# Changing an antibody Fv against a helix-turn-helix regulator

Our target was a helix-turn-helix transcriptional regulator from Caulobacteraceae: MRLAEYRKSLGQTQKQVATALGLKSKGLISMIEAGVRPASLRLALKIERWSQGKVPASEISAEAKALLDHPAEGRA

We started from this Fv: VH: EVQLVESGGGLVQPGGSLRLSCAASGFTIGDANMSWVRQAPGKGLEWVANIGSVEGNTYYLDSLKGRFTISRDNAKNSLYLQMNSLRAEDTAVYYCARIDVLLLGALDPWGQGTLVTVSS VL: DIQMTQSPSSLSASVGDRVTITCRASQGILILLAWYQQKPGKAPKLLLYAADDLESGVPSRFSGSGSGTDFTLTISSLQPEDFATYYCQQSRSFSLTFGQGTKVEIK

Folding the sequences together gives this model.
Amino acid sequence: MRLAEYRKSLGQTQKQVATALGLKSKGLISMIEAGVRPASLRLALKIERWSQGKVPASEISAEAKALLDHPAEGRA
Amino acid sequence: EVQLVESGGGLVQPGGSLRLSCAASGFTIGDANMSWVRQAPGKGLEWVANIGSVEGNTYYLDSLKGRFTISRDNAKNSLYLQMNSLRAEDTAVYYCARIDVLLLGALDPWGQGTLVTVSS
Amino acid sequence: DIQMTQSPSSLSASVGDRVTITCRASQGILILLAWYQQKPGKAPKLLLYAADDLESGVPSRFSGSGSGTDFTLTISSLQPEDFATYYCQQSRSFSLTFGQGTKVEIK
Repeated sequence: MRLAEYRKSLGQTQKQVATALGLKSKGLISMIEAGVRPASLRLALKIERWSQGKVPASEISAEAKALLDHPAEGRA
Repeated sequence: EVQLVESGGGLVQPGGSLRLSCAASGFTIGDANMSWVRQAPGKGLEWVANIGSVEGNTYYLDSLKGRFTISRDNAKNSLYLQMNSLRAEDTAVYYCARIDVLLLGALDPWGQGTLVTVSS
Repeated sequence: DIQMTQSPSSLSASVGDRVTITCRASQGILILLAWYQQKPGKAPKLLLYAADDLESGVPSRFSGSGSGTDFTLTISSLQPEDFATYYCQQSRSFSLTFGQGTKVEIK
């Protein structure tokens, strides 16, 4: 699910989500939702956990996607 | 200041039931992901159960499904663990803890723990 | 389930020693690893999260490293208050798991 879809399903504003993620303002959330800027790995992982997995980190972070696409670790 | 206080531990016979409580202060428990973690005497930490903040999804250690139920009461700002069909191996100190999104799923804070002893 | 294996299970060390504890995940957990210190009769205390981020108020002699499956906690110069049991914990899964613990004892 995309970040904006999930946030709206909860009836939350971009500011409310920014506050829940420890951000100073909604600007970074707005840019991520618009596709203007990918999230950092750590922010993407916060969003994934905040959304209980509904917004995967790989959806919003190129670094997370690259790490999950090339799993050098953890696969038997 | 953020604080968690467990209560409800005690001595119980095998097959018995107990309900543990965890009172939260300094934050709204309904907005948090919460966890129970136990530690048998002289043993390591074992995760028991989680409850999510938004949709209230619950997750349990597989061996405890059907016997233990995690819940919360937002009006009392409290987390609960209902423990049924208790066995000797359930003897442990039970901690409640907050699962912190900003800490990427680390547990902070922890309560002081409450001892459950299951003995005939 | 993601199994977490700590090594060693226990160690003896002197004040001033460099101590290294390892934690291995049974599958990749990215950086989603926390470290805890526990003293007898006390609740665990968070030391590090996200593999290498130091929790507020934790001394800088504690450091972490690793990603994927292999993680390390280092105490650069062991102090008397550092004799305790240390646990790692993964949060890649919503079903959390802990390592079995590493007891650090005075030599």

The site centred on the target's helical stretch from Arg42 to Trp50 and the following loop, flanked by Leu10, Leu21, Leu67 and Leu68. Antibody residues carry VH or VL, numbered sequentially along each chain; residues without a prefix are the target's. Every structure, and every verdict on binding, came from computation rather than experiment. Each candidate was compared with the parent, the best design up to that point.

## VH Val101Ile

We began in CDR-H3, where VH Val101 rested against Lys46 and Trp50. Isoleucine was predicted to be tolerated, with no clear gain, so the parent stayed. The longer side chain also reached Arg49, apparently to little effect.

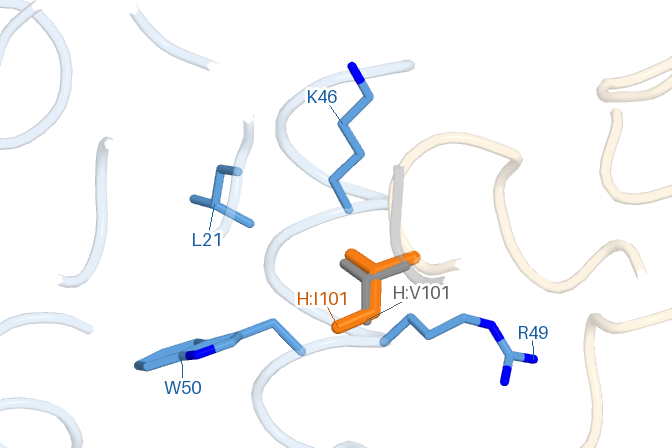
VH Val101Ile is shown with Lys46, Arg49 and Trp50, with the old side chain gray, the new one orange and the target blue. Throughout, dashed lines are the polar contacts of just the one model drawn; the discussion ignores those that don't recur across predictions.

## VL Phe94Ile

In CDR-L3, VL Phe94 lay against Arg49, Gln52 and Gly53. With isoleucine there, predicted affinity decreased. The replacement held no steady contact, which suggested that spanning this patch took a broad ring.

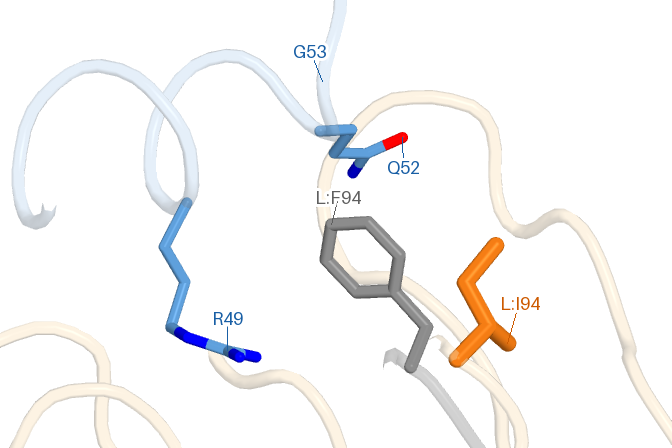
VL Phe94Ile is shown with Arg49, Gln52 and Gly53.

## VL Ser91Lys

Nearby, VL Ser91 made a backbone hydrogen bond to Arg49. Lysine was strongly disfavored by the calculation. No reliable bound arrangement emerged, so we could only suspect that a long, positive side chain sat badly beside the arginine.

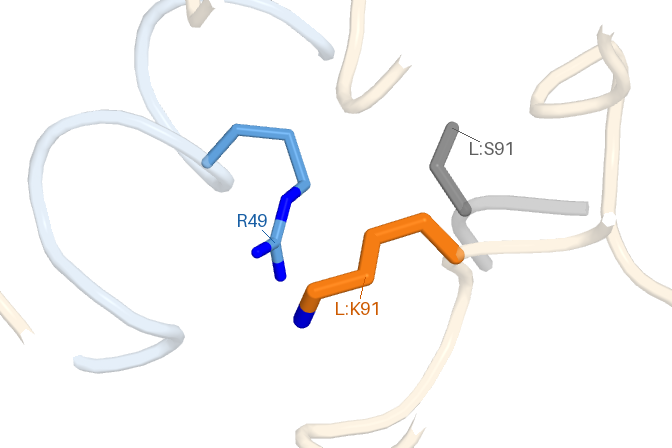
VL Ser91Lys is shown with Arg49.

## VH Gly105Glu

VH Gly105, in CDR-H3, only grazed Arg49. Glutamate left predicted binding essentially unchanged and was not kept. It packed against Arg49 and formed a salt bridge, but the cost of taking water away from both charges may have cancelled the benefit.

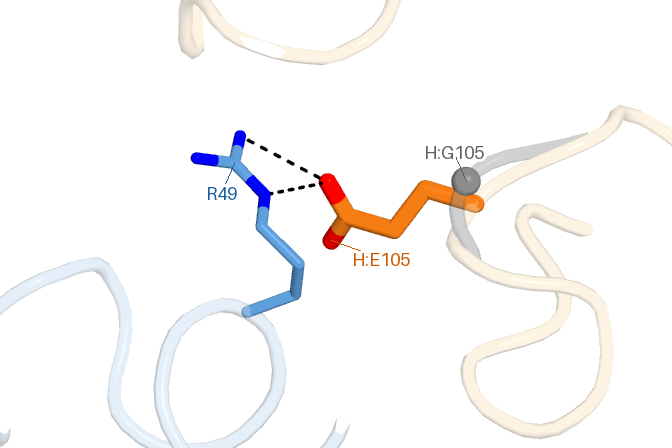
VH Gly105Glu is shown with Arg49.

## VH Leu102Tyr

In the same loop, VH Leu102 nestled against Leu21 and Gly22. The tyrosine candidate was much less likely to bind, by the model. Its ring merely brushed Leu21 and Lys46, and probably fitted this surface less well than leucine.

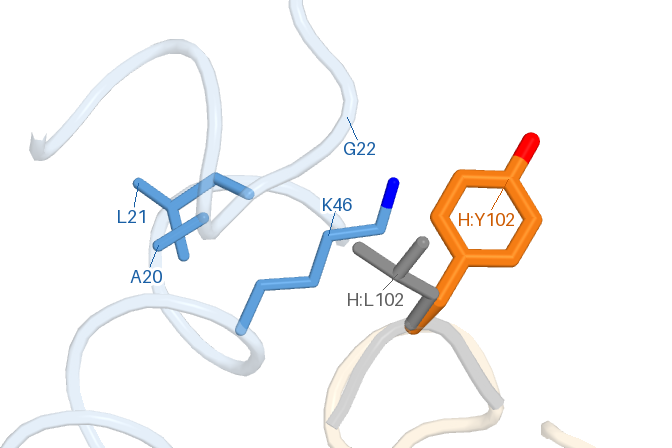
VH Leu102Tyr is shown with Leu21, Gly22 and Lys46.

## VL Asp53Trp + Ser91Asp + Arg92His

VL Asp53, in CDR-L2, formed a salt bridge with Arg42, VL Ser91 hydrogen-bonded to Arg49, and VL Arg92 paired with Glu48. Predicted affinity held about level, and the parent remained. The tryptophan packed on Arg42, while the aspartate and histidine hardly met Arg49. New VH packing on Tyr6, Arg49 and Trp50 may have offset the lost bonds.

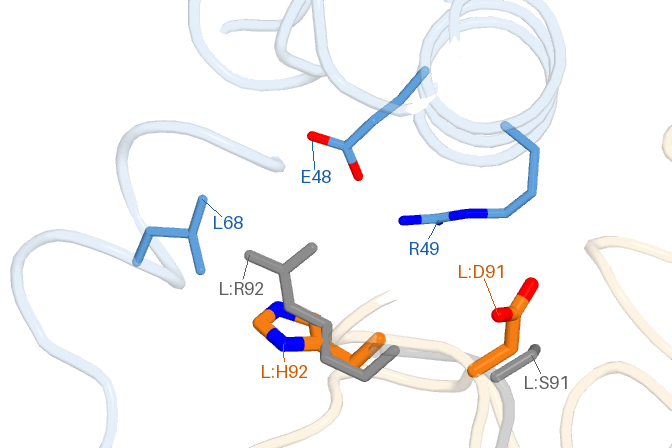
VL Ser91Asp + Arg92His is shown with Glu48, Arg49 and Leu68.

## VH Val54Gly

Over in CDR-H2, VH Val54 leaned on Leu10. Removing its side chain made little difference to the calculation, and we kept the valine. Glycine had no lasting contact, so this hydrophobic touch seemed dispensable in that parent.

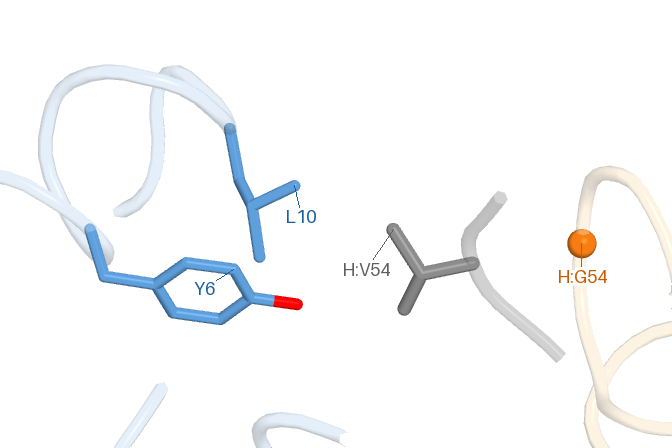
VH Val54Gly is shown with Tyr6 and Leu10.

## VL Asp53Thr

This candidate changed only VL Asp53, the salt-bridge partner of Arg42. Predicted affinity increased, and it became the parent. Threonine hydrogen-bonded to Arg42, and VH Val101 gained packing on Arg49. Since neighbouring VL Asp52 already paired with Arg42, a second negative charge may have been unnecessary.

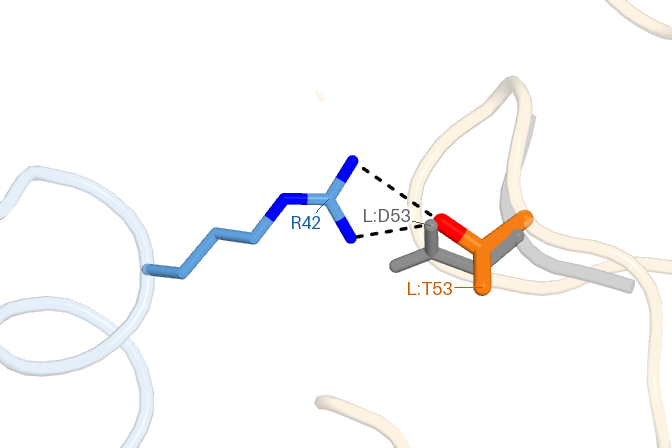
VL Asp53Thr is shown with Arg42.

## VL Ala50Leu

Also in CDR-L2, VL Ala50 made only glancing contact with Arg42. Leucine was predicted to be severely damaging. The model found no convincing placement for the complex, leaving no contacts to explain why.

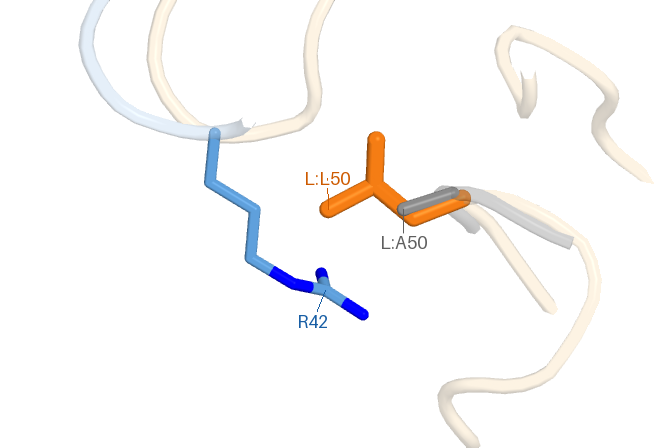
VL Ala50Leu is shown with Arg42.

## VH Val54Pro + Asn57Ile + VL Ala50Tyr

Here VH Val54 touched Leu10, VH Asn57 hydrogen-bonded to Gln52, and VL Ala50 skimmed Arg42. Predicted binding was weaker with all three replaced. Proline still met Leu10, isoleucine packed on Gln52 with a backbone hydrogen bond, and tyrosine lay against Arg42. However, VH Glu55 lost its salt bridge to Lys54, and VL Ile31 left Leu45. Those losses may have mattered, though no single change could be blamed.

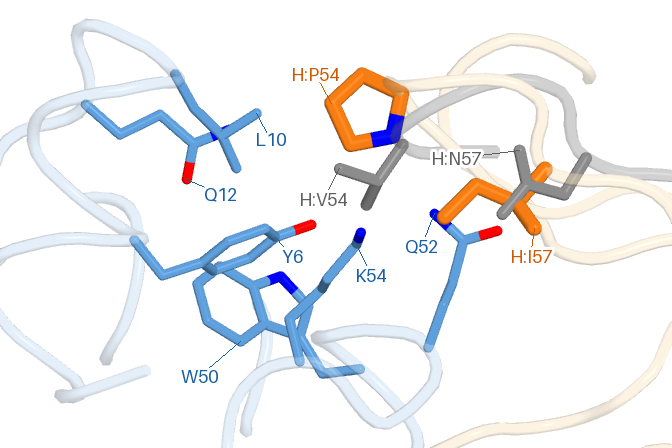
VH Val54Pro + Asn57Ile is shown with Leu10, Gln52 and Lys54.

## VL Leu32Phe

In CDR-L1, VL Leu32 sat against Leu45. The calculation disfavored phenylalanine. The ring still touched Leu45, but VH Val101 lost Arg49, so the extra bulk perhaps disturbed the neighbouring fit.

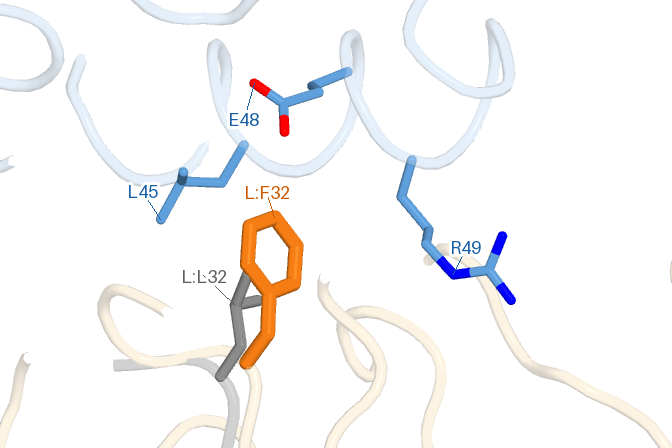
VL Leu32Phe is shown with Leu45, Glu48 and Arg49.

## VH Gly52Ser

Back in CDR-H2, VH Gly52 scarcely reached Gln52. Serine was predicted to be advantageous and was carried forward. It packed on Gln52, VH Val54 gained Tyr6 and Trp50, and VH Glu55 hydrogen-bonded to Tyr6, although VH Val101 lost Arg49. A small side chain may have settled the loop against the target.

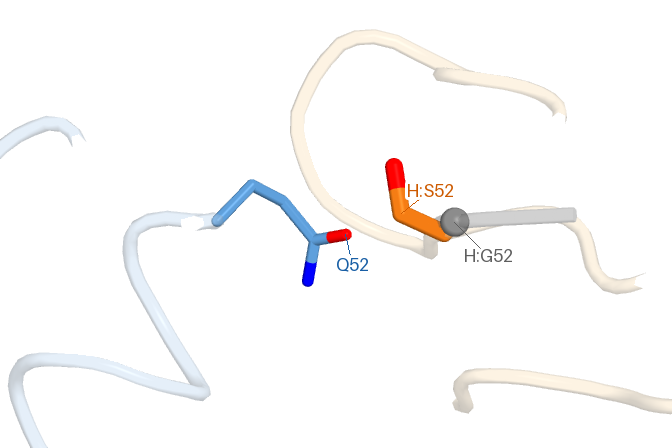
VH Gly52Ser is shown with Gln52.

## VH Val101Ile + VL Leu30Ile + Tyr49Ala

VH Val101 contacted Lys46 and Trp50, VL Leu30 in CDR-L1 contacted Leu67 and Leu68, and framework residue VL Tyr49 grazed Arg42. Together, the changes gave stronger predicted binding and a new parent. VH Ile101 added Arg49, VL Ile30 added Leu41 and Leu45, and VL Ala49 made no steady contact. Broader hydrophobic packing was a plausible reason, but the credit belonged to the set; VH Val101Ile alone had been neutral in an earlier parent.

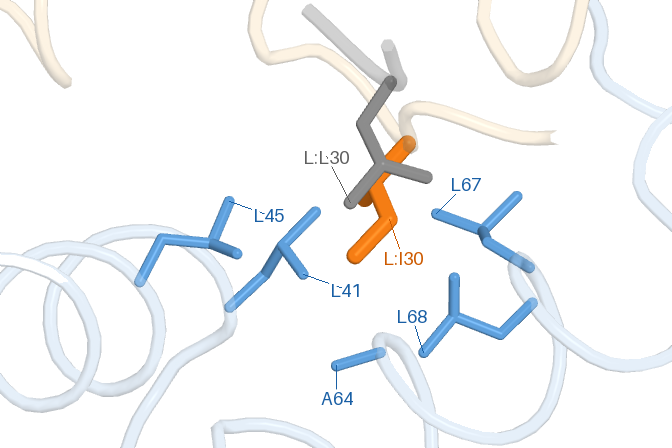
VL Leu30Ile is shown with Leu41, Leu45, Leu67 and Leu68.

## VH Leu104Gly + VL Gly28Glu + Ser91Leu

VH Leu104, in CDR-H3, covered Leu45 and Lys46. VL Gly28, in CDR-L1, lightly touched Leu68 and Pro71, while VL Ser91 now only brushed Arg49. Predicted affinity fell sharply. The glutamate reached Pro71 and the Ala72 backbone, and the new leucine made a backbone hydrogen bond to Arg49, but glycine left Leu45 and Lys46 behind. That lost packing was a likely contributor, though it was not tested separately.

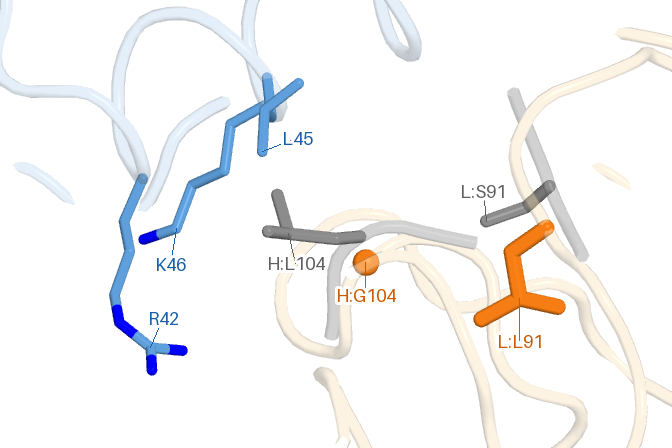
VH Leu104Gly + VL Ser91Leu is shown with Arg42, Leu45 and Lys46.

## VH Leu102Tyr

In this parent, VH Leu102 touched Lys46 as well as Leu21 and Gly22. Tyrosine again weakened predicted binding, though by a smaller margin. It kept Leu21 and Gly22 but missed Lys46, and both VH Ile101 and VL Leu32 lost Arg49. CDR-H2 gained hydrogen bonds to Gln52, apparently too little to compensate.

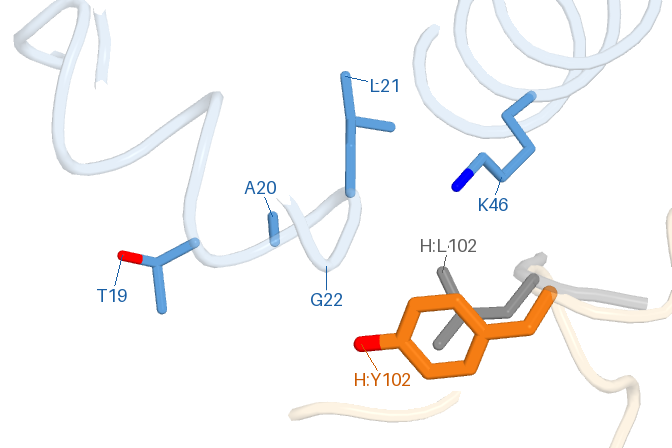
VH Leu102Tyr is shown with Leu21, Gly22 and Lys46.

## VL Phe94His

VL Phe94 still spanned Arg49, Gln52 and Gly53. With histidine, the Fv was far less likely to bind, by the model. The smaller, more polar ring only skimmed Gln52, and VH Tyr59 lost its packing there. Taken with the isoleucine result, this suggested that both ring size and hydrophobicity mattered.

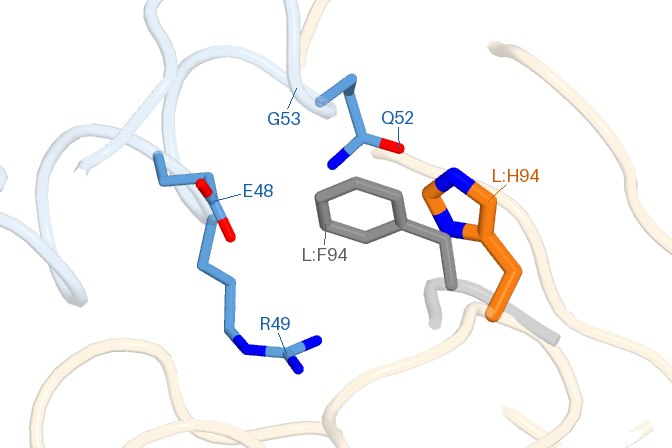
VL Phe94His is shown with Arg49, Gln52 and Gly53.

## The resulting design

The best design carried VH Gly52Ser + Val101Ile and VL Leu30Ile + Tyr49Ala + Asp53Thr: VH: EVQLVESGGGLVQPGGSLRLSCAASGFTIGDANMSWVRQAPGKGLEWVANISSVEGNTYYLDSLKGRFTISRDNAKNSLYLQMNSLRAEDTAVYYCARIDILLLGALDPWGQGTLVTVSS VL: DIQMTQSPSSLSASVGDRVTITCRASQGIIILLAWYQQKPGKAPKLLLAAADTLESGVPSRFSGSGSGTDFTLTISSLQPEDFATYYCQQSRSFSLTFGQGTKVEIK

Its predicted binding was far stronger than that of the starting Fv, and the modelled interface was confident.

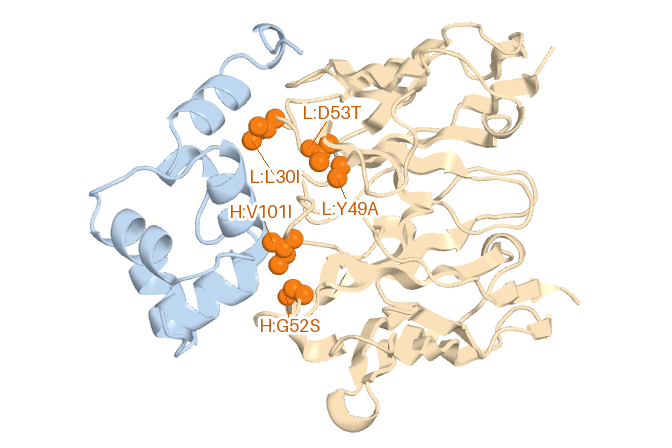
The final complex is shown with the target pale blue, the Fv pale orange and the changed side chains as orange spheres.

## What this target wanted

The predictions favored an aliphatic core: VL Ile30, Ile31 and Leu32 around Leu45, with VL Ile30 extending to Leu67 and Leu68; VH Ile101 and Leu104 along Lys46; and VH Leu102 on Leu21 and Gly22. The patch around Arg49 and Gly53 was best served by the large, nonpolar ring of VL Phe94.

At the edges, the calculations preferred small polar side chains, VL Thr53 at Arg42 and VH Ser52 at Gln52. The best model also retained salt bridges from VL Asp52 to Arg42, VL Arg92 to Glu48 and VH Glu55 to Lys54, although adding one to Arg49 had brought no predicted gain.

The predictions argued against aromatic rings at VH 102 and VL 32, leucine at VL 50, lysine at VL 91, and isoleucine or histidine at VL 94. More tentatively, they discouraged removing the side chain of VH Leu104.